The target was a restriction endonuclease type IV Mrr domain-containing protein from Spirosomataceae, or possibly one domain of it: MDKTKHIEKTIAWAQKNGFDNIKADIEGYDQPFAYERAADQQKFTPDVTGVSYSKKCFFEVTLKALDSQNSITKLTLLNELAKIKNSRLYLMAPTGNLKYAKEILETASLTNAEVVRI

The starting binder was a nanobody, numbered here sequentially along its chain: QVQLVESGGGLVQAGGSLRLSCAASESLDNLLLMGWFRQAPGPEREFVATILPGFNVTYYRNSVKGRFTISRDNAKNTVYLQMNNMKPEDTAVYYCAARRFTNPGSKGGYAYWGQGTQVTVSS

Computed backbone of the complex, before any changes:
Amino acid sequence: MDKTKHIEKTIAWAQKNGFDNIKADIEGYDQPFAYERAADQQKFTPDVTGVSYSKKCFFEVTLKALDSQNSITKLTLLNELAKIKNSRLYLMAPTGNLKYAKEILETASLTNAEVVRI
Amino acid sequence: QVQLVESGGGLVQAGGSLRLSCAASESLDNLLLMGWFRQAPGPEREFVATILPGFNVTYYRNSVKGRFTISRDNAKNTVYLQMNNMKPEDTAVYYCAARRFTNPGSKGGYAYWGQGTQVTVSS
């Protein structure tokens, strides 16, 4: 499933909501820092990052159709990074994915995250 | 069940160095987080440093940044805390803590703790 349109909406939302230094995992933007898992070299690149009040925040397009152990691992990783940095993870939920995003927030215990409809 | 064993504590003079070790009973690849906390006289353990050992990503409490370094040795299933330029305010019992990777339904935070190792910094 292609996240490109949802990432573009996420960038627009972040800009409108006062985030700067936007990086995004799509063509035409500076790429966010990729986190590599040592065991298998799996890379986890945030969909979008942006800075607000000098704090780097993470934005993840959250799609039920892409639910997997790796997607849950990625959300858990970004949530813990946000917790450590006293920042936030935003679960960006396109139409039809709002319930799924709220469920993941609870079941994965993403205490530094919140859901945003896009 | 993850067992964590701290070692390397002791007495050190101000300005000195000490290295703590935390040996885990299983592969660090199974752990999302490992960290060091400390408790001086008083009610609360305070965060010192954390590592996401599968990603080699580290974070530090501001007061130890530049002085302390957390690192890992996956072959020995061990995480280290190198403490340089130590100050009397670093005196505390240091605890190693860990959290496993979670599937859906797991709670956040550290689930496993060592018994602690005393670090005393004299003037």
């Amino acid at each position: 499933m292609d996240k490109t349109k949802h990432i573009e909406k996420t960038i627009a939302w972040a800009q409108k909501n006062g985030f700067d230094n936007i990086k995004a995992d799509i063509e035409g933007y500076d790429q966010p820092f990729a986190y590599e898992r040592a065991a298998d070299q799996q890379k986890f690149t945030p969909d979008v990052t942006g800075v607000s009040y000098s704090k780097k925040c993470f934005f993840e397009v959250t799609l039920k159709a892409l639910d997997s152990q790796n997607s849950i691992t990625k959300l858990t990783l970004l949530n813990e990074l946000a917790k450590i940095k006293n920042s936030r993870l935003y679960l960006m939920a396109p139409t039809g994915n709002l319930k799924y995003a709220k469920e993941i927030l609870e079941t994965a215990s993403l205490t530094n995250a919140e859901v945003v409809r896009i | 069940q993850v067992q964590l064993v701290e070692s390397g504590g002791g007495l050190v003079q101000a300005g000195g160095s000490l290295r703590l070790s935390c040996a885990a009973s299983e592969s660090l690849d199974n752990l999302l987080l490992m960290g060091w906390f400390r408790q001086a006289p008083g009610p609360e353990r305070e965060f010192v440093a954390t590592i996401l050992p599968g990603f080699n990503v580290t974070y530090y409490r501001n007061s130890v940044k530049g002085r302390f370094t957390i690192s890992r040795d996956n072959a020995k299933n061990t995480v280290y805390l190198q403490m340089n330029n130590m100050k009397p305010e670093d005196t505390a019992v240091y605890y190693c803590a860990a959290r496993r990777f979670t599937n859906p339904g797991s709670k956040g935070g550290y689930a496993y703790w060592g018994q602690g190792t005393q670090v005393t910094v004299s003037s």

The site joined a helical face of the target, running from Gln69 to Lys85, to strands bearing Tyr35, Glu36, Arg37 and Phe44. On the helical face, hydrophobic Leu77, Leu81 and Ile84 lay beside charged Glu80 and Lys83. At the outset, the nanobody's CDR1 rested against Glu80 and Ala39, CDR2 reached from the strands to Ile84, and CDR3 met Thr73, Glu80 and Ser109. All structures here were predicted, and every effect came from comparing modelled interfaces rather than from measurement.

The edits F55V and T102Q were predicted to weaken binding. The binder's Phe55, in CDR2, had lain against the target's Tyr35, Glu36, Arg37, Phe44 and Leu77, whereas Thr102 in CDR3 had no stable partner. The variant could not be placed reliably, perhaps because valine was too short to span strands and helix as the ring had.

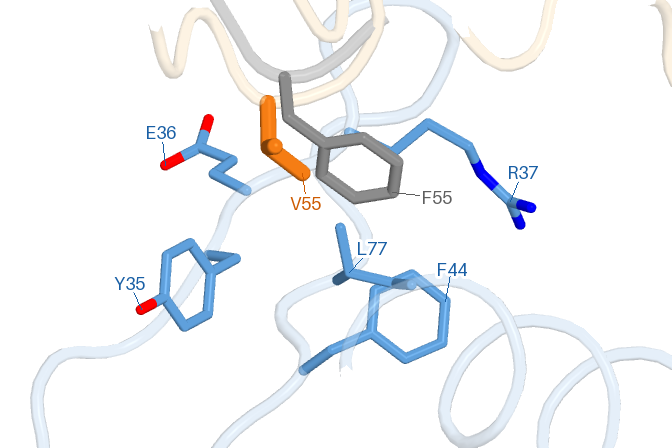
F55V is laid onto the earlier pose near Tyr35, Arg37, Phe44 and Leu77, with the old side chain gray, the new one orange and target residues blue. The close-ups each come from a single predicted structure, whose polar contacts are dashed; only those that persist from model to model count as bonds in the text.

With L32M and L52R, computed binding went down. The binder's Leu32 had rested on the target's Glu80, and Leu52 had grazed Leu77, Leu81 and Ile84. No dependable pose emerged. Arginine would have brought a charge to that hydrophobic patch, a plausible cost, although the methionine may have contributed.

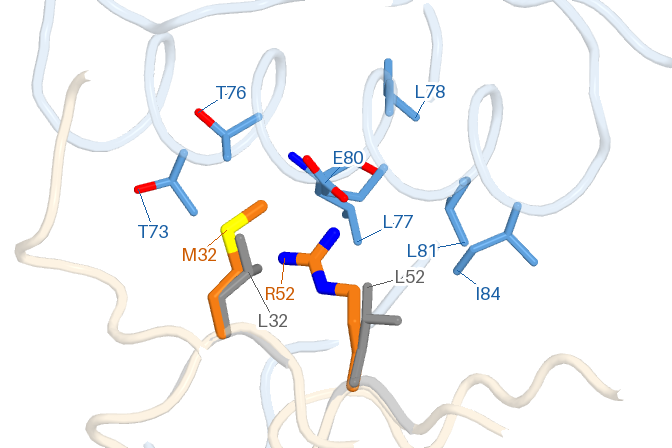
L52R and L32M are overlaid on the earlier pose beside the target's Leu77, Glu80, Leu81 and Ile84.

Pairing F101L with G109M in CDR3 was predicted to be deleterious. Phe101 had covered the target's Thr73, while Gly109 had only brushed Lys83. The variant's position was uncertain, so either the smaller surface of leucine or the added bulk of methionine could have been responsible.

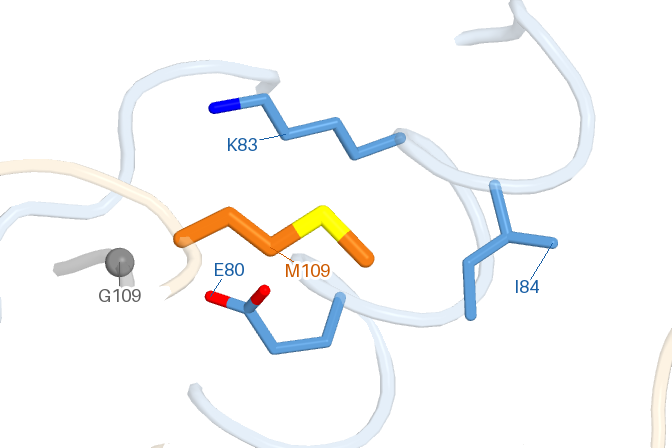
G109M is shown with the target's Glu80, Lys83 and Ile84.

F55R and Y59K, both in CDR2, were predicted to be damaging, and the starting sequence remained the working design. The edits removed the Phe55 ring from the strands and the Tyr59 ring from the target's Ile84, leaving no trustworthy pose. Flexible cations were probably poor substitutes near the target's own Arg37 and Lys85.

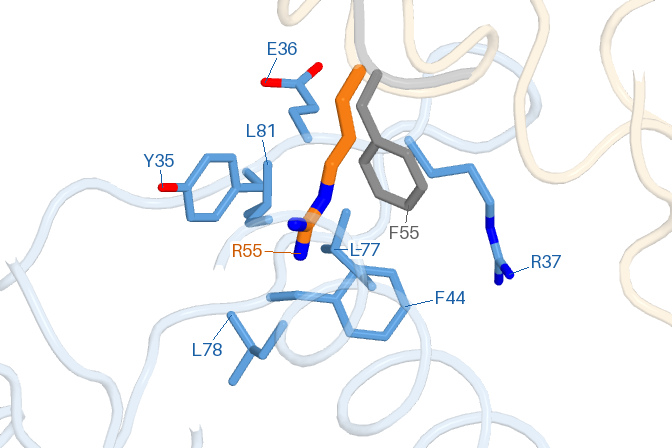
F55R is placed on the earlier pose among the target's Tyr35, Glu36, Arg37, Phe44 and Leu77.

F101W together with T102F was predicted to strengthen binding greatly, and this variant became the working design. Where Phe101 had met only the target's Thr73, Trp101 extended to Thr76 and Leu77. Phe102 lightly touched Thr73, and the binder's Gly108 gained a backbone hydrogen bond to Lys83. The broader indole seemed well suited to covering the next turn of the helix, though the gain belonged to the pair.

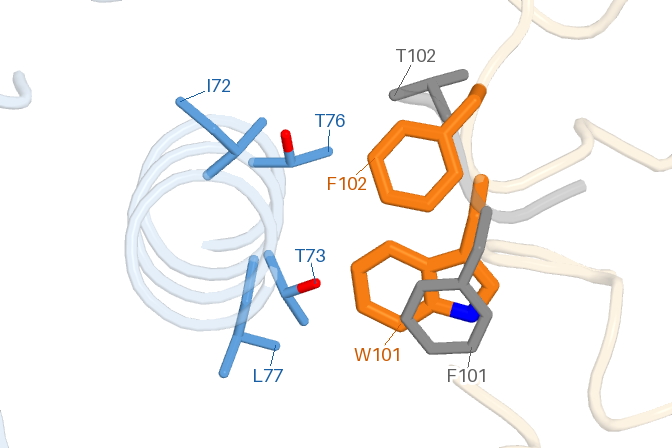
F101W and T102F are shown against the target's Ile72, Thr73, Thr76 and Leu77.

Computed binding fell with N30S, F102L and G108D. Position 30 in CDR1 had no lasting contact before or after. Leu102 skimmed the target's Ile72 instead of Thr73, Asp108 lacked the glycine's hydrogen bond to Lys83, and Trp101 lost Leu77. These changes suggested a less well seated CDR3, without singling out one edit.

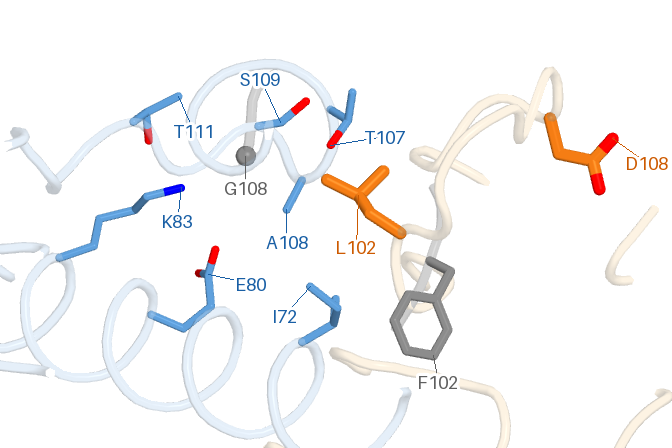
F102L and G108D appear with target residues including Ile72, Glu80, Lys83 and Ser109.

The combination of Y59F and G105E was predicted to be advantageous, and both edits were carried forward. By this stage the binder's Tyr59 lay against the target's Leu81, Ile84 and Lys85, and Phe59 kept the same partners. Position 105 in CDR3 still had no steady contact, but Phe102 settled onto Ile72. Shedding a hydroxyl may have suited the largely nonpolar surface under position 59, although the contacts offered only a partial explanation.

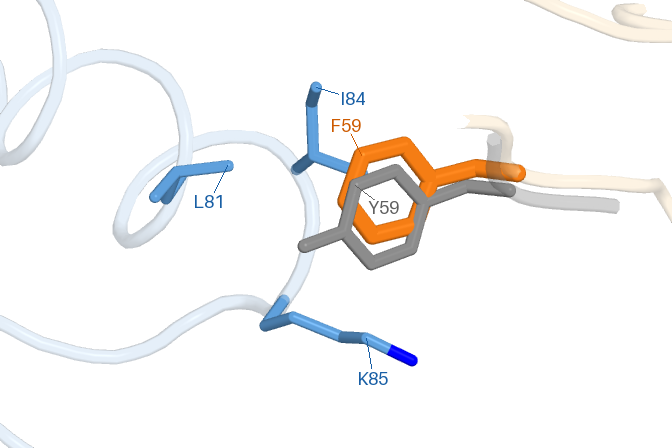
Y59F is shown beside the target's Leu81, Ile84 and Lys85.

F55I with W101H sent computed binding sharply down, and the variant had no well-defined pose. Phe55 had bridged the target's strands and Leu77, while Trp101 had approached the same leucine across Thr73 and Thr76. Branched isoleucine and the smaller, more polar histidine presumably could not reproduce that coverage.

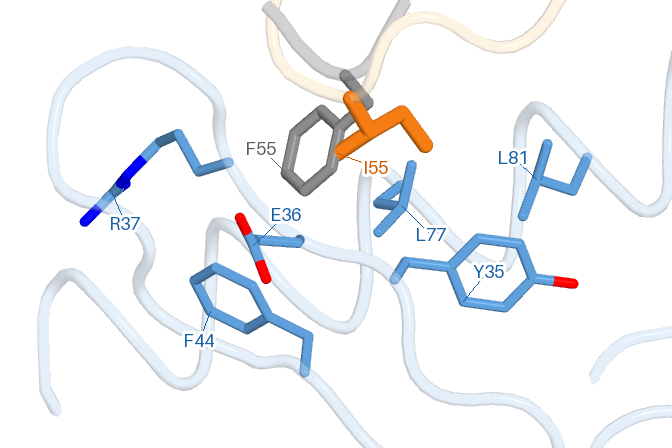
F55I is superimposed on the earlier pose near the target's Tyr35, Arg37, Phe44 and Leu77.

L33Y and F55H were predicted to be severely damaging. The binder's Leu33 had sat against the target's Glu80, where tyrosine may have been too bulky. Histidine kept a ring at position 55 but offered less hydrophobic surface to Tyr35, Phe44 and Leu77. With the pose unresolved, both explanations remained conjecture.

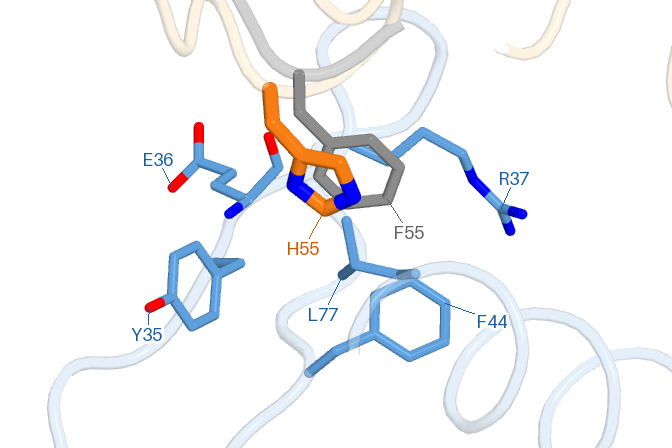
F55H is laid onto the earlier pose with the target's Tyr35, Glu36, Arg37, Phe44 and Leu77.

Computed binding went up with T50V, N103T and A111Q, and all three entered the working design. Val50 in CDR2 grazed the target's Ile84 just as threonine had, and CDR3 positions 103 and 111 remained without stable partners. The visible change lay elsewhere: the binder's Glu105 formed a salt bridge with Lys83, while Gly108 gave up its hydrogen bond to that residue. The edits may therefore have acted indirectly, through the shape of the loop.

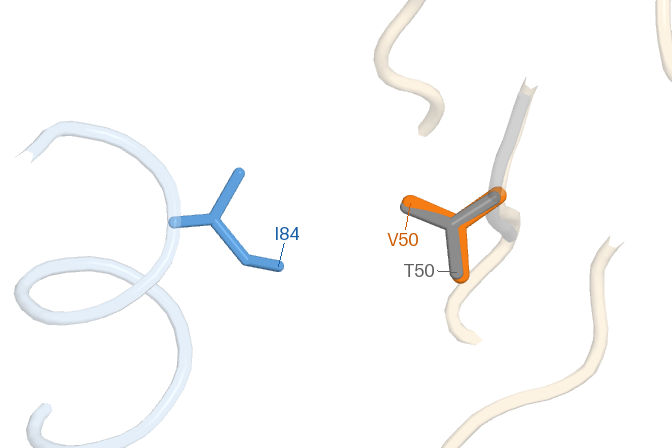
T50V is shown next to the target's Ile84.

A variant carrying F55I, V57F and W101H was predicted to bind far more weakly and could not be positioned with confidence. Val57 in CDR2 had made only glancing contact with the target's Tyr35 and Leu81. A larger side chain there evidently did not make up for replacing Phe55 and Trp101.

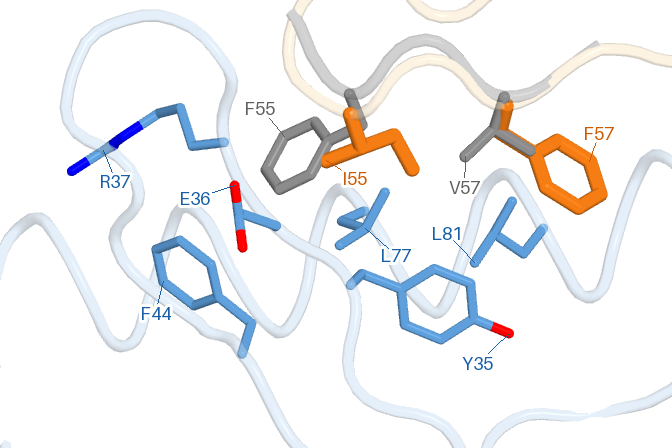
F55I and V57F are overlaid on the earlier pose near the target's Tyr35, Phe44, Leu77 and Leu81.

V57P and G108D were predicted to be neutral, and the working design stayed as it was. Pro57 fitted more closely against the target's Tyr35 and Leu81, and the binder's Leu52 also settled onto Leu81, yet the extra contact brought no computed gain. Asp108 had no steady partner. It may have been easier to accommodate now that Gly108 had no hydrogen bond to lose.

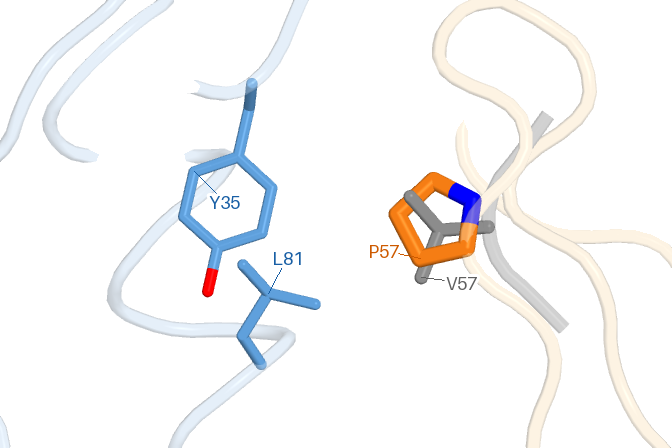
V57P is shown with the target's Tyr35 and Leu81.

L32Q, L33K and F59Y were predicted to weaken binding greatly. Gln32 moved from the target's Glu80 to Thr76. Lys33 formed a salt bridge with Glu80 but lay near the like charge of Lys83, and the binder's Arg99 lost both its own bridge to Glu80 and its proximity to Lys83. The new ion pair thus merely replaced an existing one. Tyr59 kept Ile84 but lost Leu81 and Lys85, and Trp101 left Leu77. New contacts from Val50, Leu52 and Gly108 apparently did not offset the lost hydrophobic packing.

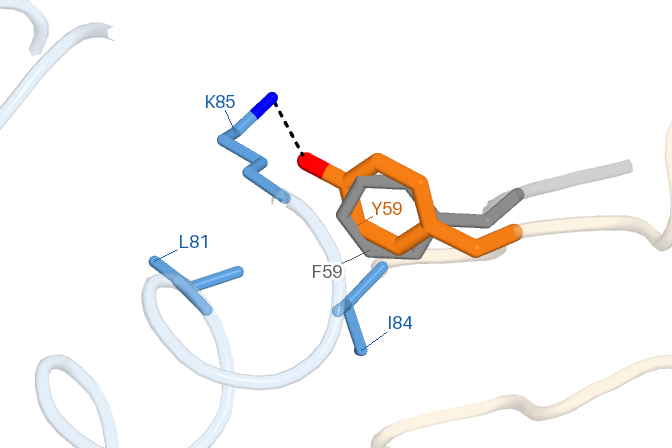
F59Y appears beside the target's Leu81, Ile84 and Lys85.

With G54Y, V57M and W101N, computed binding dropped steeply and no reliable pose was found. The binder's Gly54 had made a backbone-to-backbone hydrogen bond with the target's Ala38, an approach that a large side chain might obstruct. Methionine lengthened the lightly engaged position 57, while small, polar asparagine removed the indole from Thr73, Thr76 and Leu77.

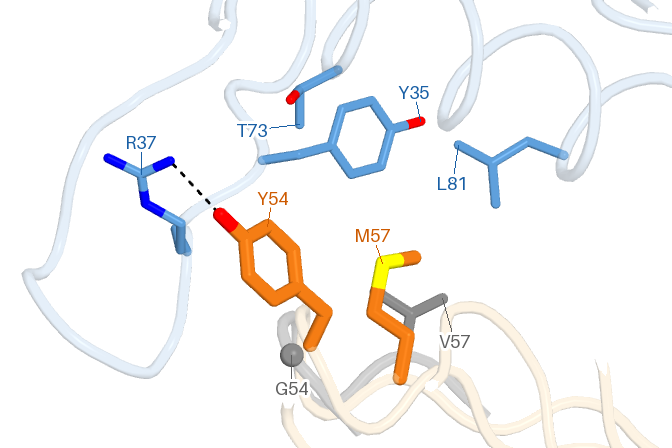
G54Y and V57M are shown with the target's Tyr35, Arg37, Thr73 and Leu81.

G54M and F55T were predicted to be strongly deleterious. Together they altered the part of CDR2 that had held the target's Ala38 by its backbone and the adjoining strand by a ring. The variant's placement was uncertain, consistent with a need for a small residue followed by a broad hydrophobic one.

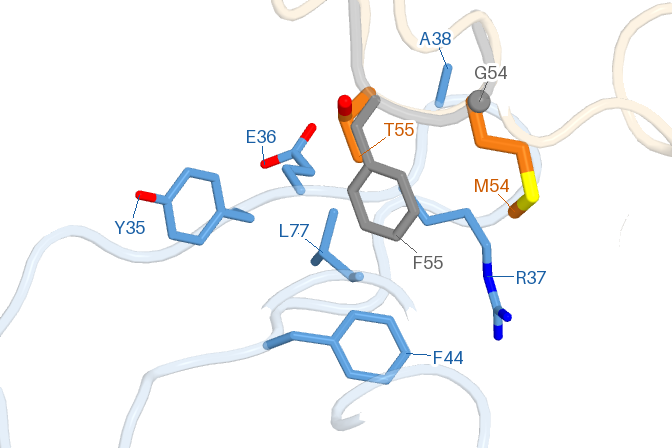
F55T and G54M are laid onto the earlier pose near the target's Tyr35, Arg37, Ala38, Phe44 and Leu77.

F102W and E105W lowered computed binding. Trp102 covered the target's Gln69, Ile72 and Thr73, as Phe102 already did in the working design. Trp105 gave up the salt bridge to Lys83 for a faint touch on Ser109, while the binder's Leu33 lost Glu80 and Trp101 lost Leu77. The added bulk seemed to gain little and to unsettle existing contacts.

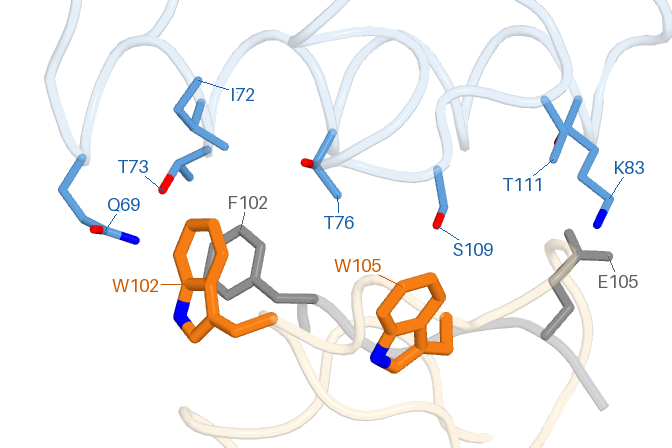
F102W and E105W are shown with target residues including Gln69, Ile72, Thr73, Lys83 and Ser109.

The best design overall carried T50V, Y59F, F101W, T102F, N103T, G105E and A111Q. It had a confidently modelled interface and was predicted to bind far more strongly than the starting nanobody: QVQLVESGGGLVQAGGSLRLSCAASESLDNLLLMGWFRQAPGPEREFVAVILPGFNVTFYRNSVKGRFTISRDNAKNTVYLQMNNMKPEDTAVYYCAARRWFTPESKGGYQYWGQGTQVTVSS

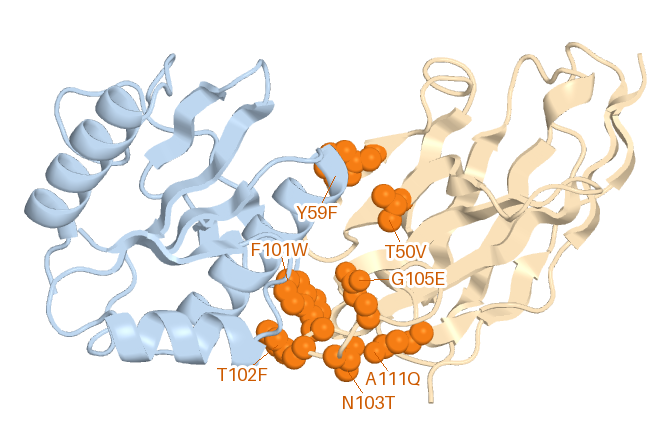
The whole final complex shows the target in pale blue and the binder in pale orange, with side chains that differ from the start as orange spheres.

The predictions favored a binder that laid hydrophobic aromatic rings across this target. Phe55 joined the strands to Leu77, with Gly54 beside it hydrogen-bonded to Ala38. Trp101 covered Thr73, Thr76 and Leu77, Phe102 continued along Gln69, Ile72 and Thr73, and Phe59 rested on Leu81, Ile84 and Lys85. Around the target's charged pair, the favored arrangement placed Leu32 and Leu33 against Glu80, with salt bridges from Arg99 to Glu80 and from Glu105 to Lys83, even though Arg99 also lay close to that lysine.

The predictions disfavored variants that replaced Phe55, shrank position 101, enlarged Gly54, put positive charges at positions 52 or 59, made Leu32 and Leu33 polar, or placed tryptophans at 102 and 105. Because edits always came in groups, these preferences were inferences, best supported at positions 55 and 101, where several different replacements pointed the same way.